The target is a PIN domain-containing protein from Alphaproteobacteria.

Target sequence: MLLDTSVYLDVLQGRTPEAVDNLLTYRLCHHSAVCLAELSHVFGRLDPAHPETKSVLKAVAGTIEDIPAHRLHAPDATTWARAGMLAGLLFRLSHLPKGKGHERRFLNDALIFHQAGLLGAAVLTGNVGDFDYLNQLVPSVRVIFYRAAPGSRPPA

Starting nanobody, numbered sequentially along its chain: EVQLVESGGGLVQAGGSLRLSCAASGSTYISLSQRWYRQAPGKQRELVASIIILDITNYVDSVKGRFTISRDNAENTLYLQMNSLKPEDTAVYYCWDLVNLFGFRFYWGQGTQVTVSS

Predicted complex (target, then binder):
């Protein structure tokens, strides 16, 4: 399986169903560098004055360093170009308003989706909305959806 | 390897309180995410509460305002303070700890029984 960023966030936040936790434990997982960038952004926003921030960032860096190299995948230039075109198509088909960053909404998801196609892997995601669009346009890439546990999500 | 041991369970009358503890032993680590689950007889195990980095907490709606999750990272101990207990809270309570985010290494405790009599 190649994992979407929502999976890592849901594991951290205690929102993965037990069946998903078991799946993650027993299935071979591939990791996208796109997800590393998104997760690093979340951790990079931590308050540097908080007494725990330095030790938390060190722990996160350690877990990244432990990823086997053959399971961690960065998109190549061709994948970036194809993902850009697919994200542009999805934006047009989504009918989202132009401006304010909506044009880039699908880029990271399209990158992960193309990487899964290259690996012959299914995508695991809790983000049904965006990956449902991708799956309809490129049905050759299988997507495994789950619903995050209710009642635990903080407001945006 | 990490071992998780729960304690503090027992029999209590409705309206009473219990404090559960989960002591972690083995390798030294900083937990990114810790959870309490419970399983009542004949039911699926359910999430009760979670605590993540910077002590950000979340609770299932049925325990909000009655239960408090906390931790002491210096002692490697997770707590669940349970107040205003109801017979519906009767279950085996399990602690859960995420050791490695990208390896998805997490550990379960063996459980502690909580019984709330009416």
């Amino acid at each position: 399986m190649l994992l979407d960023t929502s999976v890592y966030l849901d594991v951290l936040q205690g929102r993965t169903p037990e069946a998903v936790d078991n799946l993650l434990t027993y299935r071979l997982c591939h990791h996208s560098a796109v997800c590393l960038a998104e997760l690093s952004h979340v951790f990079g926003r931590l308050d540097p004055a908080h007494p725990e921030t330095k030790s938390v960032l060190k722990a996160v860096a350690g877990t990244i360093e432990d990823i086997p190299a053959h399971r961690l995948h960065a998109p190549d230039a061709t994948t970036w170009a194809r993902a850009g075109m697919l994200a542009g198509l999805l934006f047009r088909l989504s009918h989202l308003p132009k401006g304010k960053g909506h044009e880039r909404r699908f880029l990271n998801d399209a990158l992960i989706f193309h990487q899964a196609g290259l690996l012959g892997a299914a995508v695991l995601t809790g983000n049904v909305g965006d990956f449902d669009y991708l799956n309809q346009l490129v049905p050759s890439v299988r997507v495994i959806f789950y619903r995050a546990a209710p009642g635990s999500r903080p407001p945006a | 390897e990490v071992q998780l041991v729960e304690s503090g369970g027992g029999l209590v009358q409705a309206g009473g309180s219990l404090r559960l503890s989960c002591a972690a032993s083995g390798s030294t680590y900083i937990s990114l995410s810790q959870r309490w689950y419970r399983q009542a007889p004949g039911k699926q195990r359910e999430l009760v509460a979670s605590i993540i980095i910077l002590d950000i907490t979340n609770y299932v709606d049925s325990v909000k305002g009655r239960f408090t999750i906390s931790r002491d990272n210096a002692e490697n101990t997770l707590y669940l303070q349970m107040n205003s207990l109801k017979p519906e809270d009767t279950a085996v309570y399990y602690c859960w700890d995420l050791v490695n985010l990208f390896g998805f290494r997490f550990y379960w405790g063996q459980g502690t029984q909580v019984t709330v009599s009416s």

Every structure and binding effect we discuss comes from computation rather than measurement.

## Step 1: Positions 52, 54 and 99

We begin with p.Ile52Gly/p.Leu54Gly/p.Val99Thr. In CDR2, Ile52 rests on target Gln13, and Leu54 on target Leu46, His50 and Glu52. Val99, in CDR3, has no steady partner. In summary, predicted binding moves upward, and this design becomes the parent.

The new residues only graze the target. Elsewhere, binder Asp55 and Asn73 gain hydrogen bonds to target His50 and Glu52, while binder Leu32 loses its contacts. Glycines may let CDR2 settle more comfortably, but we cannot credit any one substitution.

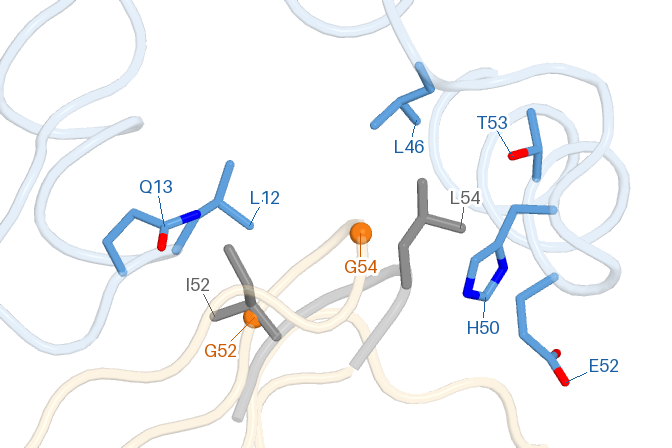
Here are p.Leu54Gly and p.Ile52Gly near target Leu12, Gln13, Leu46, His50 and Glu52, with old side chains gray, new ones orange and target residues blue. Dashes in these pictures mark polar contacts in a single prediction; some don't hold up in repeat predictions, and the text doesn't count them.

## Step 2: Position 30

Next is p.Ile30Pro, in CDR1, where isoleucine lies against target Ser55 and Ala59. Within the binder, this change does not appreciably alter predicted affinity, so we keep the parent.

Proline touches the same residues. Its compact, nonpolar ring apparently serves this patch about as well as isoleucine.

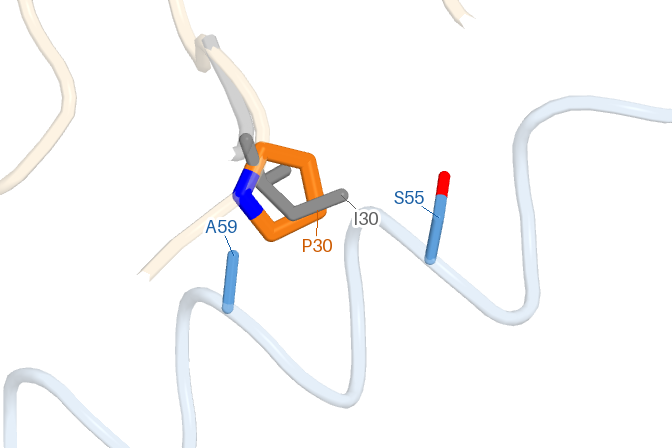
We see p.Ile30Pro beside target Ser55 and Ala59.

## Step 3: Position 35

Now consider p.Arg35Gly. This CDR1 arginine forms a salt bridge with target Asp21, hydrogen-bonds to Thr16 and the Val11 backbone, and leans on Gly14. The modeled substitution appears to impair binding severely, and the parent stays.

The variant cannot be placed reliably on the target. Glycine supplies neither the charge nor the side-chain hydrogen bonds, so we infer that arginine anchors the complex.

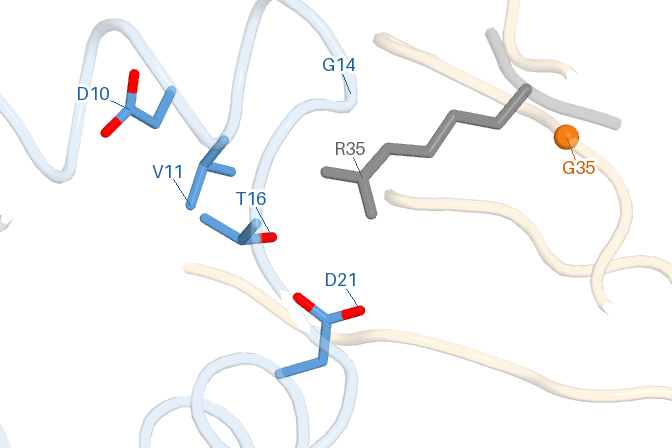
The site of p.Arg35Gly is shown with target Val11, Gly14, Thr16 and Asp21.

## Step 4: Position 106

In CDR3, p.Phe106His replaces a ring that contacts target Val11 and Asp21. When we model it, the complex is stabilized, and we have a new parent.

Histidine only brushes target Thr25. Binder Tyr37 and Asn100 gain hydrogen bonds to target Asp21 and Asp66, although binder Asp55 loses its bond to His50. A smaller, polar ring may suit the surroundings of the charged Asp21 better than phenylalanine does.

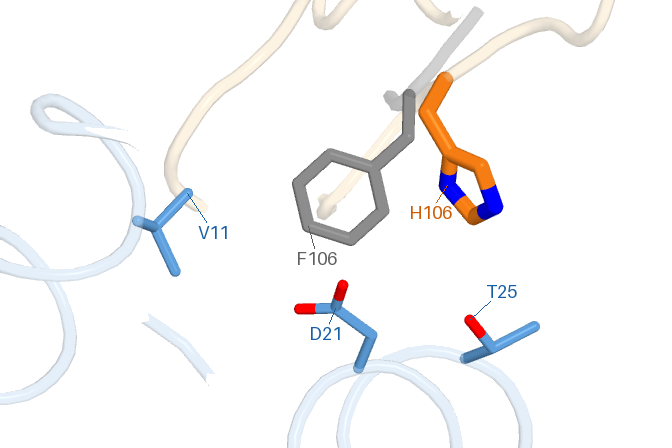
This view places p.Phe106His among target Val11, Asp21 and Thr25.

## Step 5: Position 30

We return to p.Ile30Pro, with the isoleucine now touching target Lys58. Predicted binding is on par with that of the parent, which we retain.

Proline sits against target Ala59. Binder Tyr37 loses its hydrogen bond to Asp21, and binder Asn58 its bond to the Gln13 backbone, suggesting that neither is decisive.

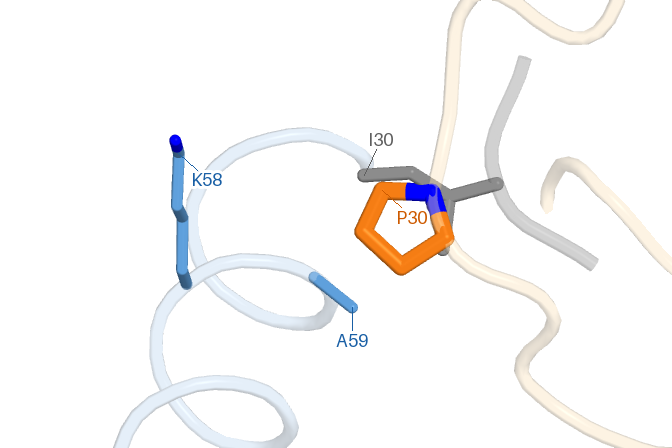
Here p.Ile30Pro appears with target Lys58 and Ala59.

## Step 6: Position 103

With p.Gly103Leu, we add a side chain at a CDR3 position that has no lasting target contact. Our model estimates essentially no change in binding, so the substitution is left behind.

Leucine reaches target Pro68, while the hydrogen bond from binder Asn58 again disappears. There is room here, but the added contact may be too peripheral to matter.

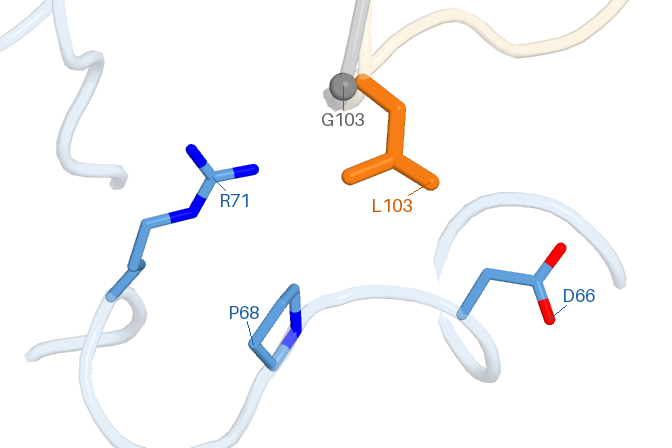
Target Asp66, Pro68 and Arg71 are drawn around p.Gly103Leu.

## Step 7: Positions 30, 101 and 104

Next comes p.Ile30Met/p.Leu101Asp/p.Phe104Trp. Ile30 touches target Lys58. In CDR3, Leu101 nestles among target Tyr8, Val11, Leu12 and Thr63, and Phe104 meets Val11, Asp21 and Leu24. In short, predicted binding goes sharply downward, and the parent stands.

The binder shifts on the target. Methionine and tryptophan both touch more surface, but Asp101 merely skims the like-charged target Asp66, and binder Ser33 loses its hold on Leu12. Placing a charge at a hydrophobic contact is a plausible cause, though tryptophan's bulk could also displace the loop.

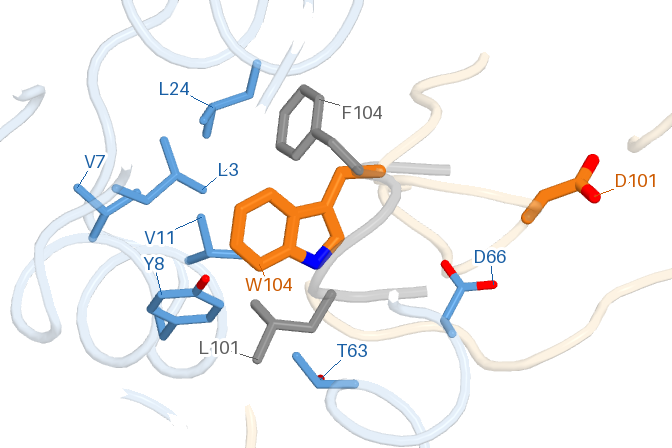
We see p.Phe104Trp and p.Leu101Asp with target Tyr8, Val11, Leu24, Thr63 and Asp66.

## Step 8: Position 29

The substitution p.Tyr29Leu alters a CDR1 residue with no steady partner on the target. This change leaves the binder's predicted affinity about where it was, and we keep the parent.

Leucine finds no partner either, which probably explains the tolerance. Hydrogen bonds from binder Arg35 to Thr16 and from Tyr37 to Asp21 drop out without evident cost.

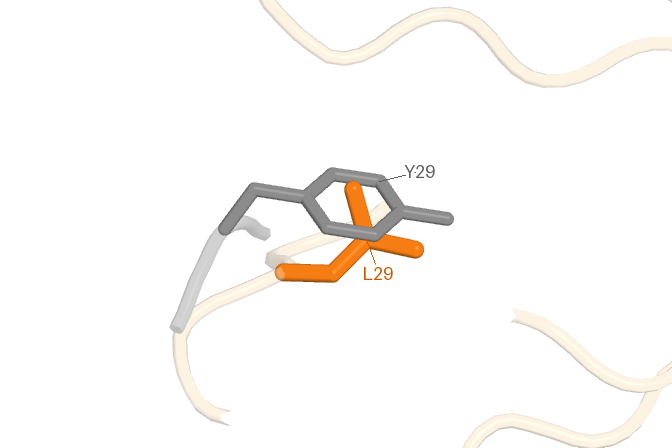
Here is p.Tyr29Leu, with no target residue close enough to draw.

## Step 9: Positions 32, 56 and 102

Take p.Leu32Gln/p.Ile56Thr/p.Phe102Met. Leu32, in CDR1, touches target Ala59, while Ile56, in CDR2, has no regular contact. The CDR3 residue Phe102 occupies a pocket lined by target Tyr8, His31, Leu36, Leu39, Thr63, Ile64 and Ile67. The modeled combination appears to impair binding, and we set it aside.

Gln32 adds hydrogen bonds to target Thr63 and the Ala59 backbone, and Thr56 stays clear. Met102 keeps the backbone hydrogen bond to target His31 but no longer reaches Leu39 or Ile64. A slim, flexible side chain probably fills this pocket less well than an aromatic ring, although that substitution is not isolated.

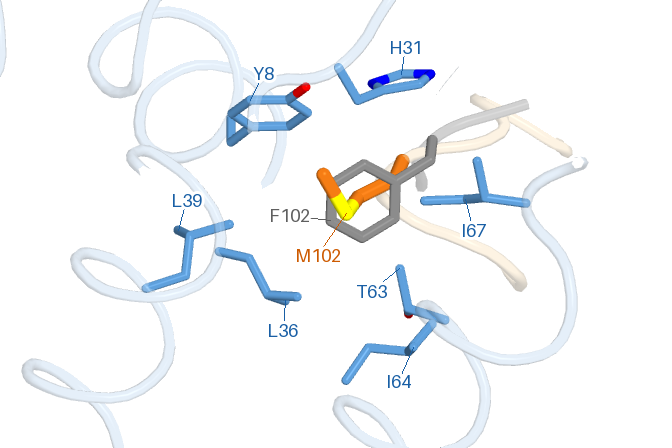
The view shows p.Phe102Met among target Tyr8, His31, Leu36, Leu39, Ile64 and Ile67.

## Step 10: Positions 35, 54 and 98

We move to p.Arg35Ile/p.Gly54Thr/p.Leu98Ile. Arg35 bonds with target Thr16 and Asp21, Gly54 grazes target Glu52, and Leu98, in CDR3, rests on Val11. When we model these substitutions, the complex is strongly destabilized, so the parent remains.

No dependable arrangement emerges. Isoleucine cannot replace arginine's polar bonds, and step 3 suggests that this loss could suffice, leaving the other substitutions unjudged.

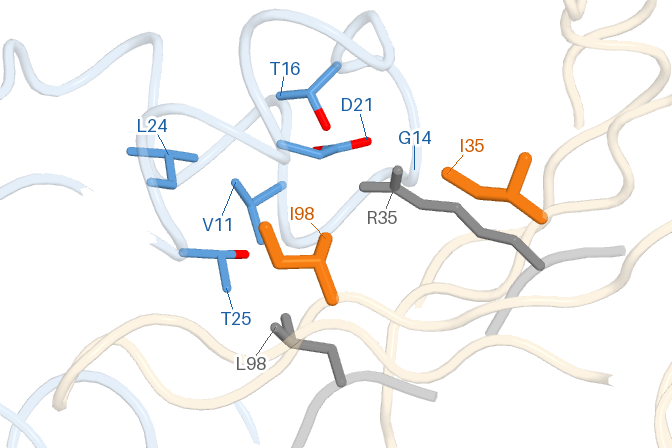
Here p.Arg35Ile and p.Leu98Ile appear with target Val11, Thr16, Asp21 and Leu24.

## Step 11: Positions 35, 50 and 55

Now we have p.Arg35Asp/p.Ser50Tyr/p.Asp55Lys. Arg35 again engages target Thr16 and Asp21. In CDR2, Ser50 touches target Gly14 and hydrogen-bonds to the Gln13 backbone, while Asp55 sits near the like-charged Glu52. Predicted binding is far worse than that of the parent, which we keep.

The binder's position is uncertain. Asp35 would face target Asp21 with a repelling charge, and tyrosine might crowd the target loop. Any benefit from putting lysine near Glu52 is hidden.

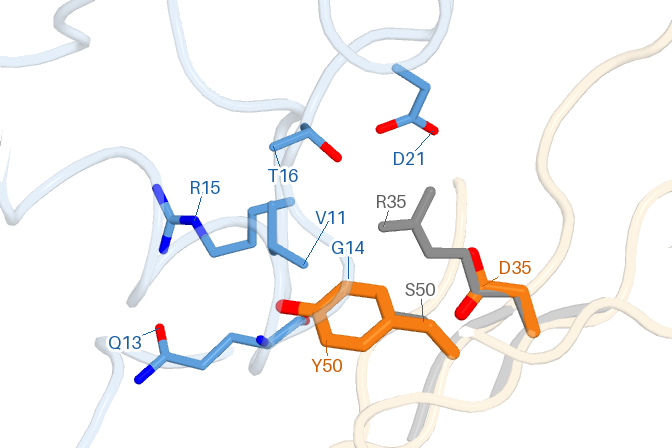
Overlaid on the parent's pose, p.Ser50Tyr and p.Arg35Asp appear beside target Gln13, Gly14, Thr16 and Asp21.

## Step 12: Positions 32, 53 and 57

Consider p.Leu32Ile/p.Ile53Ala/p.Thr57Asp. Leu32 meets target Ala59. In CDR2, Ile53 lies against target Leu12 and Val56, and Thr57 skims Ser152. Our model estimates greatly diminished binding, and the parent is unchanged.

We get no trustworthy complex to inspect. Alanine may leave the hydrophobic patch underfilled, but the altered branching at 32 or the new charge at 57 could contribute.

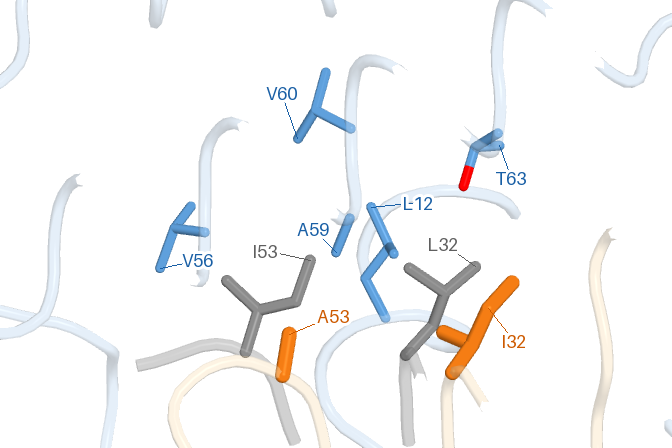
We see p.Ile53Ala and p.Leu32Ile with target Leu12, Val56, Ala59 and Val60.

## Step 13: Position 53

With p.Ile53Pro, we change only the residue that meets target Leu12 and Val56. To summarize, the predicted direction for binding is upward, and this variant becomes the parent.

Proline keeps both contacts and also reaches target Phe43, although binder Tyr37 loses its bond to Asp21. Set between glycines, the ring may stiffen a flexible turn while still offering a nonpolar surface to the target.

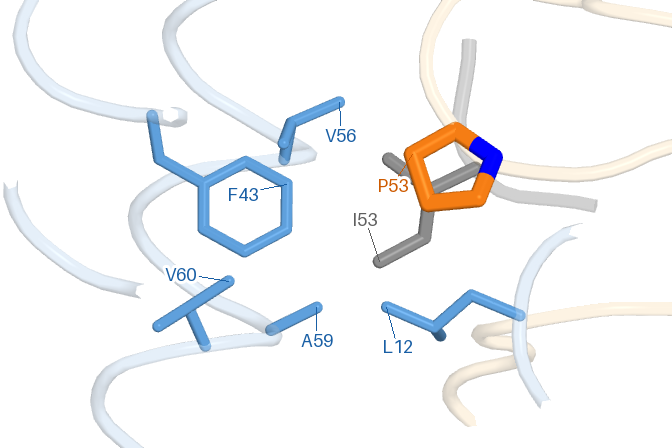
This view shows p.Ile53Pro against target Leu12, Phe43 and Val56.

## Step 14: Positions 29, 30 and 103

Next we combine p.Tyr29Leu/p.Ile30Pro/p.Gly103Leu. Of the old residues, only Ile30 has a steady partner, target Ala59. Together, these changes do not appreciably alter predicted affinity, and we retain the parent.

Leu29 stays clear, Pro30 keeps target Ala59, and Leu103 reaches Pro68, while binder Leu98 loses touch with Val11. As when changed singly, these positions seem permissive.

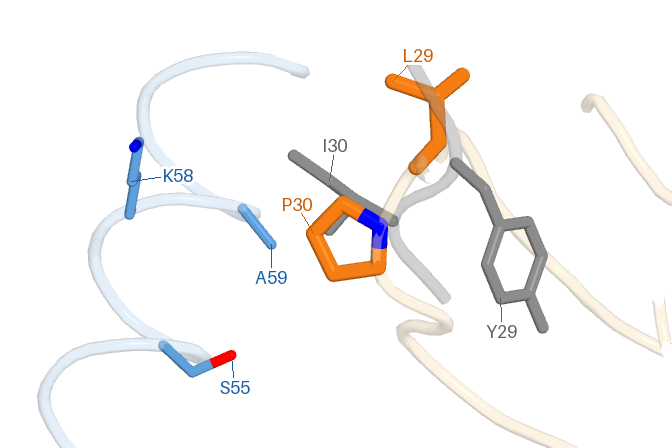
Here p.Ile30Pro and p.Tyr29Leu are drawn with target Ser55, Lys58 and Ala59.

## Step 15: Positions 32, 100 and 102

We turn to p.Leu32Ala/p.Asn100Gln/p.Phe102Arg. Leu32 touches target Ala59, Asn100 hydrogen-bonds to target Thr63, and Phe102 fills its pocket. This modeled combination appears to impair binding drastically, so the parent stays.

No convincing placement results. Burying arginine among the target's leucines and isoleucines would be costly, making it the likeliest cause, though the other substitutions may also disturb contacts.

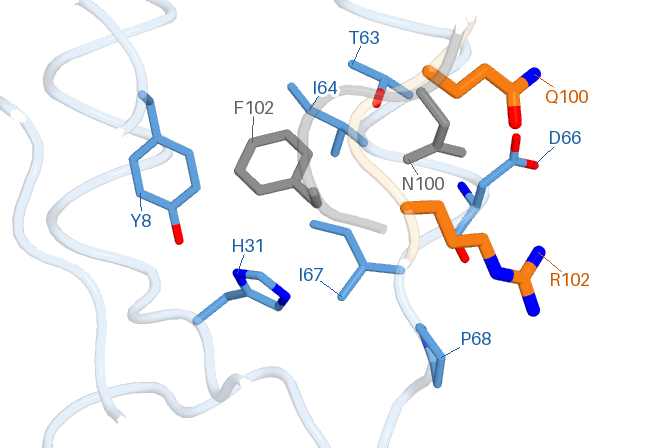
Laid onto the parent's pose, p.Phe102Arg and p.Asn100Gln are shown with target Tyr8, His31, Thr63, Ile64 and Ile67.

## Step 16: Positions 52, 53 and 54

Consider p.Gly52Ser/p.Pro53Phe/p.Gly54Ala. Gly52 brushes target Leu12, Pro53 contacts Leu12, Phe43 and Val56, and Gly54 has no steady partner. When we model this set, the complex is severely destabilized, and we keep the parent.

The variant has no reliable position on the target. Phenylalanine may be too bulky, or the turn may need backbone angles that favor glycine; we cannot separate these explanations.

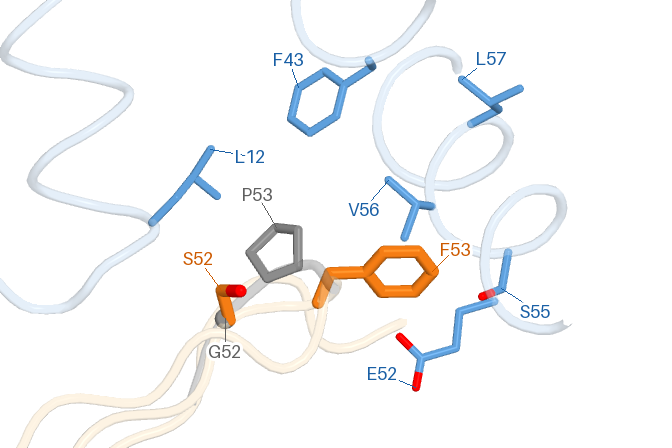
Superimposed on the parent's pose, p.Pro53Phe and p.Gly52Ser appear near target Leu12, Phe43 and Val56.

## The design and the target's preferences

The best design overall comes from step 13 and carries p.Ile52Gly/p.Ile53Pro/p.Leu54Gly/p.Val99Thr/p.Phe106His. Its interface is modeled with confidence, and it is predicted to bind far better than the starting nanobody.

Final sequence: EVQLVESGGGLVQAGGSLRLSCAASGSTYISLSQRWYRQAPGKQRELVASIGPGDITNYVDSVKGRFTISRDNAENTLYLQMNSLKPEDTAVYYCWDLTNLFGFRHYWGQGTQVTVSS

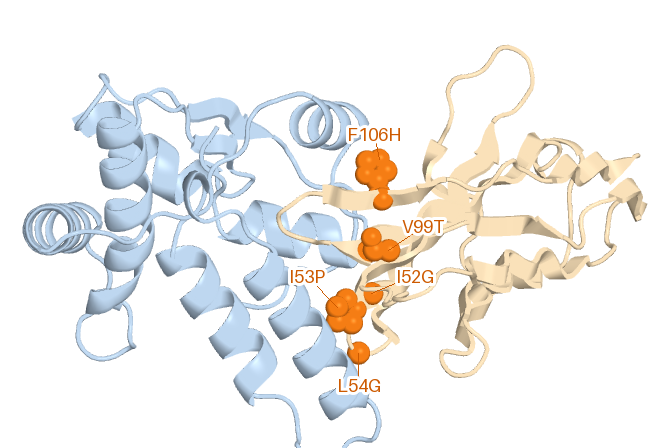
The whole final complex shows the target in pale blue and the binder in pale orange, with side chains that differ from the start as orange spheres.

So what does this target want? The predictions favor arginine at binder position 35, pairing with target Asp21 and bonding to Thr16 and the Val11 backbone. They favor hydrophobic CDR3 residues, with Phe102 in the pocket bounded by target Leu36, Leu39, Ile64 and Ile67, and Leu101 and Phe104 covering the helix around Val11. That evidence is less direct, since it comes from combined substitutions.

In CDR2, they favor a compact proline at 53, flanked by glycines and facing target Leu12, Phe43 and Val56. At binder position 106, histidine is preferred to phenylalanine. Binder positions 29, 30 and 103 tolerate the substitutions tried but gain nothing from them.

The predictions argue against removing Arg35, putting charge at 101 or 102, or adding bulk to the CDR2 turn. Extra contacts alone do not ensure better predicted binding; each side chain has to suit the size and chemistry of the patch it faces.